A tryptophan on a target helix, with a phenylalanine beside it, gave this binding site its character. Around the aromatic pair lay charged and polar residues, many of them in loops. The target was an antitoxin SocA-like Panacea domain-containing protein from Desulfovibrio desulfuricans, and the binder was an antibody Fv, numbered here sequentially along each chain. All structures and binding outcomes were a model's predictions, not measurements.

Target sequence: MNDKCKQIVANILNAIAYKKIKPTKIFLHKFIYFLSTQGVNVGFRFEPYTYGPYSFDLSSTLGSMAFWDEIVEKGTSVEAVNLDRYQATNPEELHNISENLDKFLTIIPASKLTFDNLERVGTALYCAEVLAKHGKEPTEDAVVEEFKAWKGKKYPEAAIKESYESLKKFLPSLQ

Starting design: VH: EVQLVESGGGLVQPGGSLRLSCAASEFIFSDYNMSWVRQAPGKGLEWVSVINKNSQTSYADSVKGRFTISRDNSKNTLYLQMNSLRAEDTGVYYCARLSLSYFAYWGQGTLVTVSS VL: DIQMTQSPSSLSASVGDRVTITCQASQDVDIFVNWYQQKPGKAPKLLIFDTSKLQTGVPSRFSASGSGTDFTFTISSLQPEDIATYYCHQAYGEKLTFGQGTRLEIK

This is the structural model for those sequences.
């Protein structure tokens, strides 16, 4: 159950706008999933889906915000229109989101926020978290094996390993 | 000042149909979300339906499939088509203009009576 | 659907009294609760929106607070003209629901 679904989305969109990033729906799903692994996210549930970890709660929240003209959904893009309603923003939460956005951008630079990179990194992250949840160390080989079990041959093994290497220092179970 | 004037209420038999209108003036109608709210005699307020400025809609479960909200921005008019009416649909129907999602301005209401 | 439960259903108070009405949501609605006044034979009137913000022209004796599931509406010093039924209303999602109302009378 999500207690602050619209407020946290508004804070995330504000942090993204400050960095001059134009988010897509897939970016929001993968970044918010990353936030949840870093201990800052309150609310959204994630499950494996067609393009990696996905939250139906987040999709529903975005739909409601679009219905009330708080955001515009145009194709895959999401644009803030009027977030003034969320003025009771926690400054520490905003700072924490912005700090983790910087971490995420070291994993996937802003110029490379493509569908494939987001899917691949998000999938690798989910595989690592599932391994850790079952008491297994999320090593490169273990993550690659789980990734291929999910995605088959969609990505070359070298690309999966590159994504893992970029994620490695942010995996909570290896810290 | 915002003005909302409902019309089209009246007496109708169960199973019948009725179309309500709300004439809007003194604001740019196409810029605002609009809603119908009803009140049975001696009872509380019950939200019926909302239409946003992009003509997307949402309905209370009690009326879904029977009622249709619509708008004609060229005529500054909100509509409620009510089909398969039941006795429990009896009440005063208010037109309301929303500020985002709260009912900032209300009409005076039109009475709908569903009785054999 | 999100249910809004108001307490009490009716209330009698004297002029000058502090009056408190509560509203409980069946799930977390964040800050998206509004309060309306309806006098007999009249359309409702918005008093307070987004938990605690006073609508333009509403006297300062009206206030409200809360978050999540528990919301409170207060009249600090009841006036004769405050005889009305008061409604809370949640606007979190695309379905908008009212509380059942609180009838306020003067002793």
């Amino acid at each position: 159950m999500n207690d602050k679904c619209k407020q946290i989305v508004a804070n995330i969109l504000n942090a993204i706008a400050y960095k001059k990033i134009k988010p897509t729906k897939i970016f929001l799903h993968k970044f918010i999933y990353f936030l949840s692994t870093q201990g800052v996210n309150v609310g959204f549930r994630f499950e494996p889906y067609t393009y990696g970890p996905y939250s139906f709660d987040l999709s529903s929240t975005l739909g409601s915000m679009a219905f009330w003209d708080e955001i515009v959904e145009k194709g895959t893009s999401v644009e803030a229109v009027n977030l003034d309603r969320y003025q009771a923003t926690n400054p520490e939460e905003l700072h924490n989101i912005s700090e983790n956005l910087d971490k995420f951008l070291t994993i996937i630079p802003a110029s490379k926020l493509t569908f494939d990179n987001l899917e691949r990194v998000g999938t690798a992250l989910y595989c690592a978290e599932v391994l850790a949840k079952h008491g297994k160390e999320p090593t490169e080989d273990a993550v690659v094996e789980e990734f291929k079990a999910w995605k088959g041959k969609k990505y070359p093994e070298a690309a999966i390993k590159e994504s893992y290497e970029s994620l490695k220092k942010f995996l909570p179970s290896l810290q | 000042e915002v003005q909302l004037v409902e019309s089209g209420g009246g007496l109708v038999q169960p199973g019948g149909s009725l179309r309500l209108s709300c004439a809007a003036s003194e604001f740019i109608f196409s810029d605002y979300n609009m809603s119908w709210v009803r009140q049975a005699p001696g009872k509380g307020l019950e939200w019926v339906s909302v239409i946003n400025k992009n003509s997307q809609t949402s309905y209370a479960d009690s009326v879904k499939g029977r009622f249709t909200i619509s708008r004609d921005n060229s005529k500054n008019t909100l509509y409620l088509q009510m089909n398969s009416l039941r006795a429990e649909d009896t009440g005063v129907y208010y037109c309301a203009r929303l500020s985002l999602s709260y009912f900032a301005y209300w009409g005076q209401g039109t009475l709908v009576t569903v009785s054999s | 659907d999100i249910q809004m439960t108001q307490s009490p259903s009716s209330l009698s108070a004297s002029v000058g009294d502090r009056v408190t009405i509560t509203c409980q949501a069946s799930q977390d609605v964040d800050i998206f609760v509004n309060w309306y006044q309806q006098k007999p034979g009249k359309a409702p009137k918005l008093l307070i929106f987004d938990t605690s913000k006073l609508q333009t022209g509403v006297p300062s004796r009206f206030s409200a607070s809360g978050s999540g599931t528990d919301f409170t509406f207060t009249i600090s010093s009841l006036q004769p003209e405050d005889i009305a039924t008061y409604y809370c209303h949640q606007a979190y999602g695309e379905k908008l629901t009212f509380g059942q109302g609180t009838r306020l009378e003067i002793k």

At the start, heavy-chain CDR-H2 rested against target F67, while CDR-H3 and light-chain CDR-L3 gathered around target W68. Salt bridges joined heavy-chain K53 to target D69 and light-chain D50 to target R85. Each candidate was built on the current lead, the best design up to that point, and compared with it.

The first candidate combined heavy-chain S55G and S101T with light-chain E94Q. S55 had no lasting contact, S101 lay against target W68 and hydrogen-bonded to target R85, and E94 rested on target F67. Our model estimated that these substitutions boosted binding, and all three were carried forward. T101 kept both interactions, as suits another hydroxyl side chain, and Q94 stayed on F67. These unchanged contacts did not explain the gain.

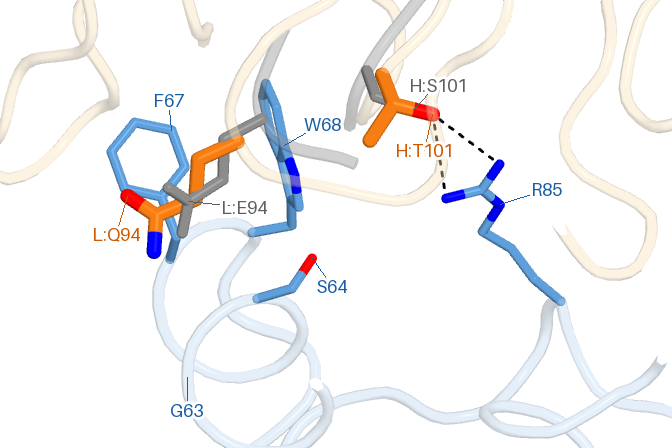
Light-chain E94Q and heavy-chain S101T near target F67, W68 and R85, with old side chains gray, new ones orange and target residues blue. Dashes in these pictures mark polar contacts in a single prediction; only those that persist from model to model count as bonds in the text.

Next came heavy-chain T101I with light-chain F32L and A91E. T101 engaged target W68 and R85, F32 lay against target K6, R85 and Y86, and A91 grazed K6. By the model's reckoning, this variant was a far weaker binder than the current lead. It could not be placed reliably. Isoleucine lacks the hydroxyl that bonded to R85 and leucine lacks a flat ring, so either loss might have mattered, as might the added charge.

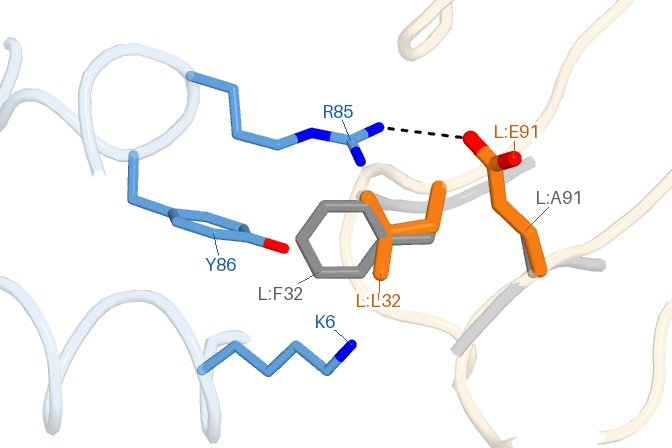
Light-chain F32L and A91E with target K6, R85 and Y86.

Heavy-chain S58T and L98Y were then joined by light-chain F32Y. S58 sat against target F67, L98 against W68, and F32 against K6, R85 and Y86. As a variant of the current lead, this candidate was predicted to bind much more weakly. No dependable binding arrangement emerged. All three side chains grew, so crowding was a plausible cause.

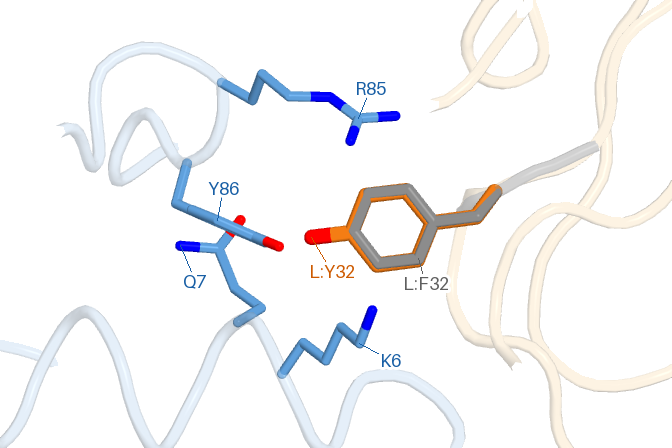
Light-chain F32Y, superposed on the earlier pose, with target K6, Q7, R85 and Y86.

Another candidate carried heavy-chain N33Q and L100I with light-chain L96I. N33 and L96 both contacted target W68, and L100 lay along target R85. With these substitutions, the modelled complex weakened sharply, and its geometry became uncertain. The chemistry had hardly changed, which suggested that side-chain length or branching mattered at one or more of these positions.

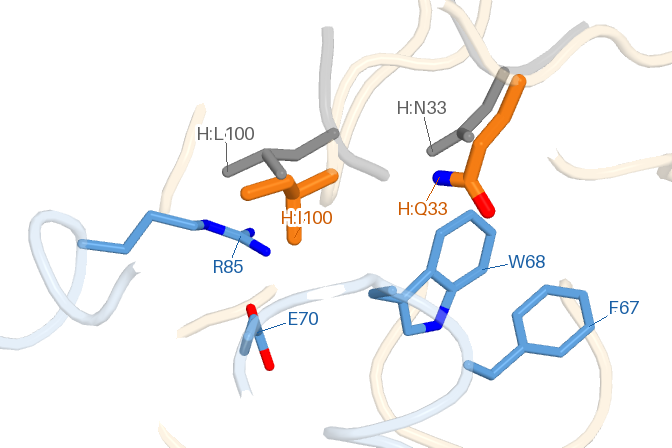
Heavy-chain L100I and N33Q, superposed on the earlier pose, with target F67, W68, E70 and R85.

Heavy-chain Q56N was tried with light-chain I31Y and L96S. The old residues rested on target F67, K4 and W68, respectively. The model's verdict was strongly detrimental, and it offered no trustworthy complex to inspect. Serine may have left W68 without a nonpolar partner, although the shorter amide or bulky tyrosine could also have contributed.

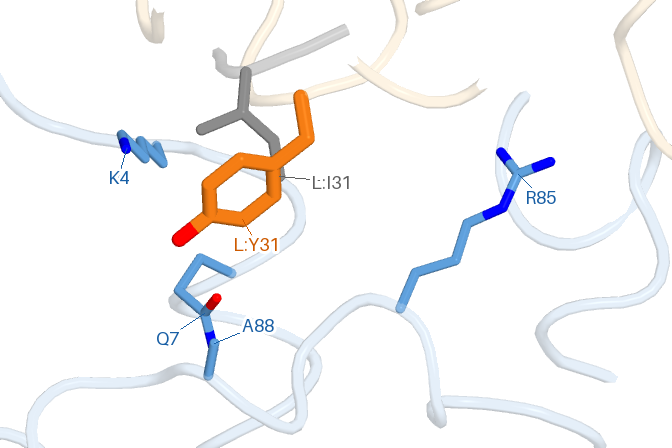
Light-chain I31Y with target K4, Q7, R85 and A88.

Heavy-chain S58N came with light-chain G93S and L96K. S58 touched target F67, the backbone of G93 hydrogen-bonded to target W68, and L96 leaned on that same tryptophan. Predicted affinity was severely compromised, and the binder's position was left unresolved. A charge beside the indole ring may have been costly, and serine may have hindered a backbone shape that glycine adopts easily.

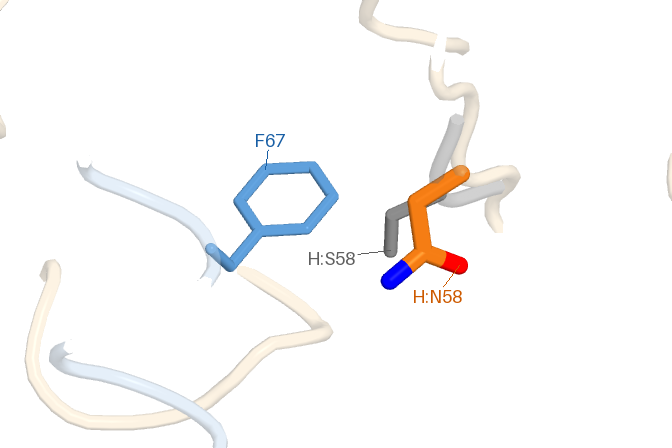
Heavy-chain S58N, superposed on the earlier pose, with target F67.

The following candidate combined heavy-chain N52F and L98T with light-chain D28E. N52 lay against target F67 and hydrogen-bonded to its backbone, L98 contacted target W68, and D28 met target D3. Our model estimated that the substitutions greatly diminished binding. It found no convincing placement. Phenylalanine cannot supply asparagine's side-chain hydrogen bond, and threonine offers less nonpolar surface than leucine, so both aromatic residues may have lost support.

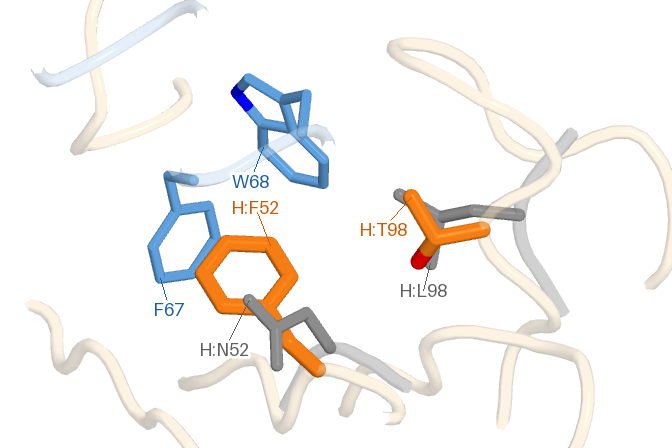
Heavy-chain N52F and L98T, superposed on the earlier pose, with target F67 and W68.

Heavy-chain F103L and light-chain V29G replaced two residues with no persistent target contact. By the model's reckoning, the variant was a far stronger binder, and it became the current lead. L103 still made no lasting contact, and G29 only brushed target N2 and D3. Elsewhere, heavy-chain N33 gained a hydrogen bond to target D69, and heavy-chain L100 reached D69 and N82. Heavy-chain N52 stopped packing against target F67, and light-chain Y92 lost its contacts with target K6. The smaller side chains may have let the loops settle differently, though neither substitution was tested alone.

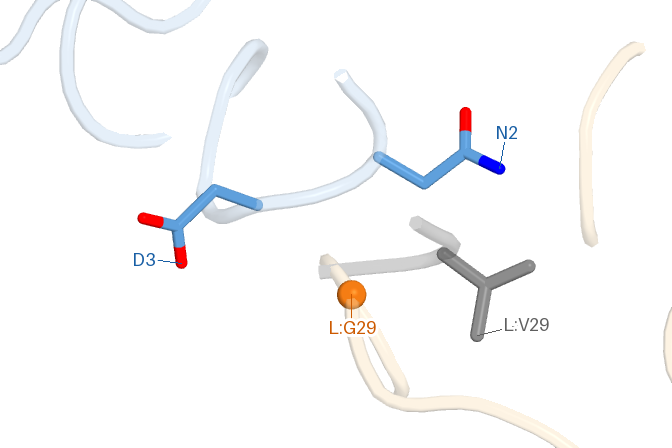
Light-chain V29G with target N2 and D3.

Heavy-chain N33D and L100E were then combined with light-chain G93Y. N33 hydrogen-bonded to target D69, L100 lay against D69, N82 and R85, and the G93 backbone bonded to target S64 and W68. This variant of the current lead was predicted to be a much weaker binder, with no reliable docking position. Two new carboxylates near D69 probably repelled it, and tyrosine may have crowded the glycine's close approach.

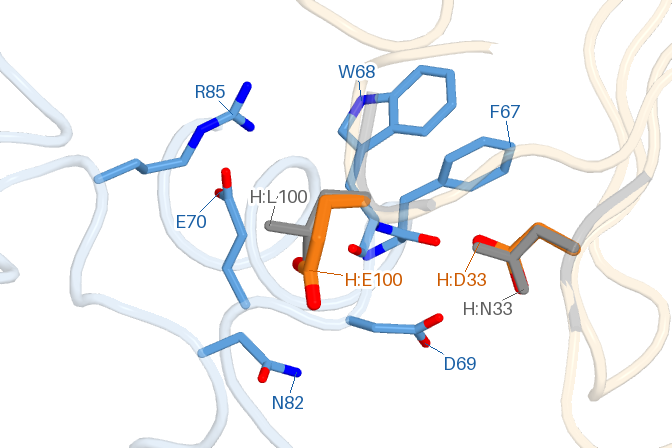
Heavy-chain L100E and N33D, superposed on the earlier pose, with target W68, D69, E70, N82 and R85.

Next were heavy-chain S58L and light-chain G29T and D50N. S58 grazed target F67, G29 brushed target N2 and D3, and D50 lay against target R85 in a salt bridge. Owing to these substitutions, the predicted complex weakened. The binder took a different pose, with L58 against F67 and W68, T29 out of steady contact, and N50 hydrogen-bonded to target S60. Neutralizing D50 may have released an anchor that oriented the antibody.

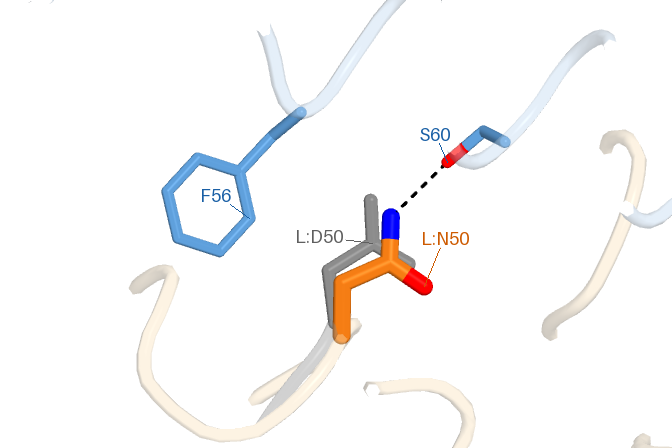
Light-chain D50N with target F56 and S60, the two binders superposed.

Heavy-chain Q56I and T57Y were tried with light-chain K53D. Q56 rested on target F67, T57 skimmed it, and K53 just reached target R85. The computed verdict was detrimental. I56 and Y57 kept similar contacts despite being more hydrophobic, D53 formed no lasting bridge to R85, and light-chain D30 stopped packing against target K6. That loss might have contributed, but the contacts offered no clear explanation.

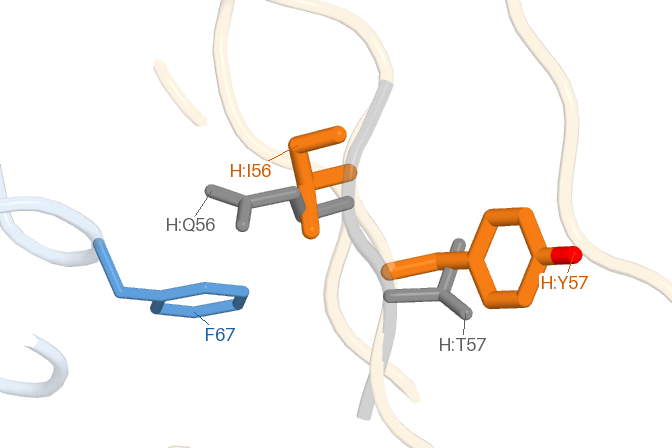
Heavy-chain Q56I and T57Y with target F67.

Heavy-chain I28T accompanied light-chain D28Y and L96M. I28 had no steady contact, D28 sat near the like-charged target D3, and L96 lay against target W68. Predicted affinity improved, and all three substitutions entered the current lead. T28 still lacked a steady contact, Y28 lightly touched target N2 and D3, and M96 stayed on W68. Relief of charge repulsion could have helped, as could a flexible, nonpolar methionine fitting against the indole.

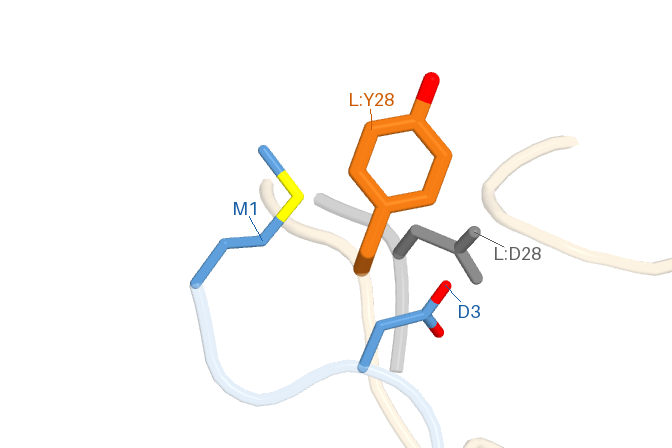
Light-chain D28Y with target M1 and D3.

Heavy-chain S99Q and light-chain K95R followed. S99 had no regular target contact, and K95 only grazed target W68. Our model estimated that the pair left binding about unchanged, so it was not retained. Q99 gained no steady contact and R95 remained marginal, consistent with positions that contributed little directly.

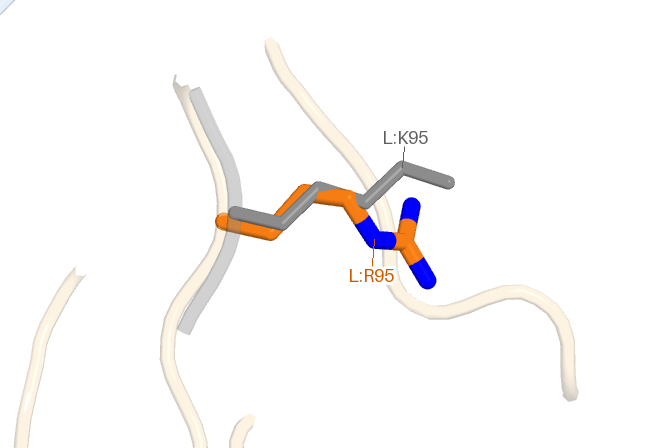
Light-chain K95R, with no target residue close enough to be drawn.

Heavy-chain V50T was paired with light-chain G29T. V50 lay against target F67 and W68, while G29 brushed target N2, D3 and K4. By the model's reckoning, this variant was about as good a binder as the current lead, which stayed in place. T50 kept both aromatic contacts, probably because threonine shares valine's shape. T29 grazed only N2, suggesting that glycine was not essential there.

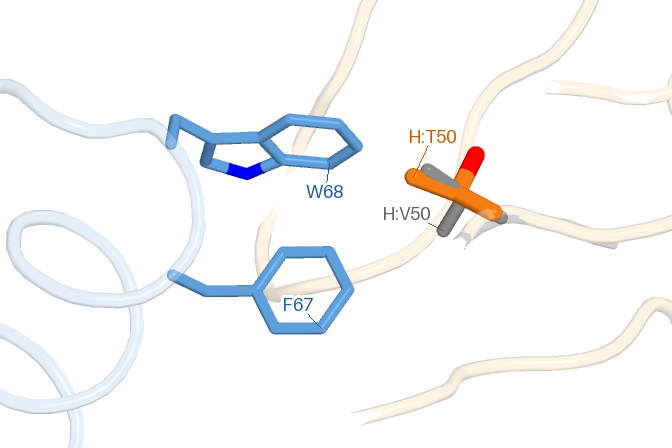
Heavy-chain V50T with target F67 and W68.

Heavy-chain S58G came with light-chain Y28F and D30S. S58 skimmed target F67, and Y28 skimmed target N2 and D3. D30 lay against target K4, C5 and K6 and hydrogen-bonded to the backbone of C5, K6 and Q7. As a variant of the current lead, this candidate was expected to bind more weakly. G58 still grazed F67, F28 settled against D3, and light-chain I31 gained contact with target Y86, but S30 merely brushed D3. Aspartate is well suited to accepting hydrogen bonds from the exposed amides at the start of a helix, and losing that cap was the likeliest cost.

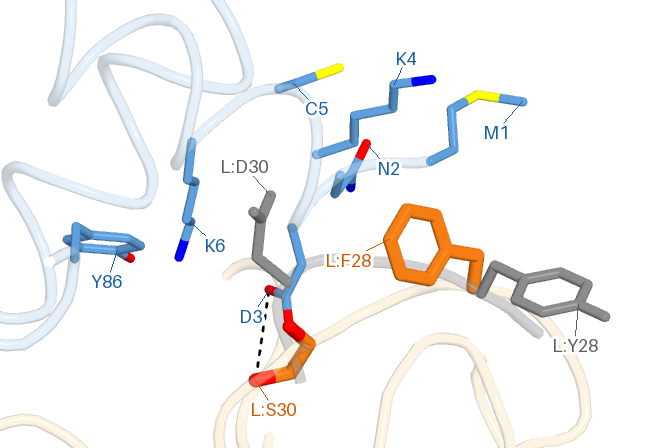
Light-chain D30S and Y28F with target D3, K4, C5, K6 and Y86.

Heavy-chain V50A and Q56S were combined with light-chain G93K. V50 contacted target F67 and W68, Q56 rested on F67, and the G93 backbone bonded to target S64 and W68. The modelled complex weakened greatly. In an altered pose, A50 retained only W68, S56 grazed W68, and K93 brushed target A66 and F67 without the backbone bonds. Trimming the partners of F67 and enlarging the glycine may together have dislodged the binder.

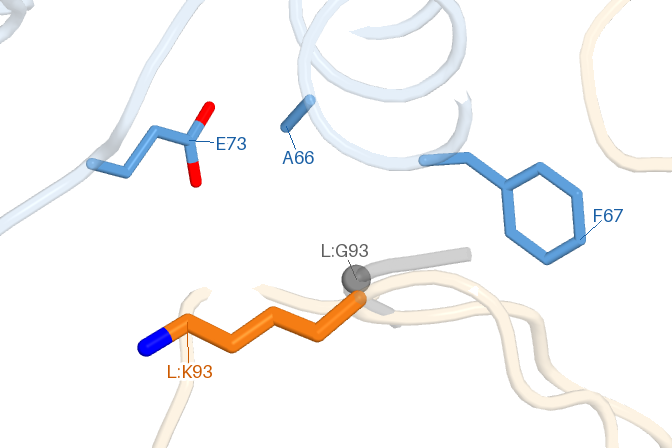
Light-chain G93K with target A66, F67 and E73, the two binders superposed.

The best design overall carried heavy-chain I28T, S55G, S101T and F103L with light-chain D28Y, V29G, E94Q and L96M. It was predicted to bind far better than the starting design, with a confidently modelled interface.

Final design: VH: EVQLVESGGGLVQPGGSLRLSCAASEFTFSDYNMSWVRQAPGKGLEWVSVINKNGQTSYADSVKGRFTISRDNSKNTLYLQMNSLRAEDTGVYYCARLSLTYLAYWGQGTLVTVSS VL: DIQMTQSPSSLSASVGDRVTITCQASQYGDIFVNWYQQKPGKAPKLLIFDTSKLQTGVPSRFSASGSGTDFTFTISSLQPEDIATYYCHQAYGQKMTFGQGTRLEIK

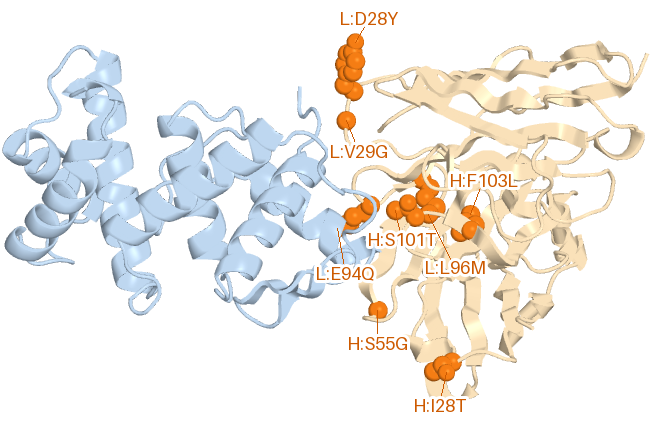
The whole final complex, with the target pale blue, the binder pale orange and side chains that differ from the start as orange spheres.

The predictions favored a close fit around target F67 and W68. Heavy-chain V50, or a similarly shaped threonine, met both rings. Heavy-chain L98 and light-chain A91 and M96 gave W68 nonpolar partners, while heavy-chain Q56 and light-chain Q94 lay against F67. Heavy-chain N52 bonded to the F67 backbone, and glycine at light-chain 93 allowed backbone bonds to target S64 and W68.

Around that core, the model favored complementary polar groups. Target D69 took an amide from heavy-chain N33 and a positive charge from heavy-chain K53. Target R85 took a carboxylate from light-chain D50 and a hydroxyl from heavy-chain T101, with heavy-chain L100 and light-chain F32 alongside. Light-chain D30 capped the target helix at C5 to Q7.

The predictions argued against acidic side chains near target D3 or D69, any side chain at light-chain 93, polar replacements at light-chain 96, and loss of the aspartates at light-chain 30 and 50. They also suggested looking beyond direct contacts, where smaller side chains accompanied a large gain. Because every candidate bundled substitutions, each of these preferences remained an inference.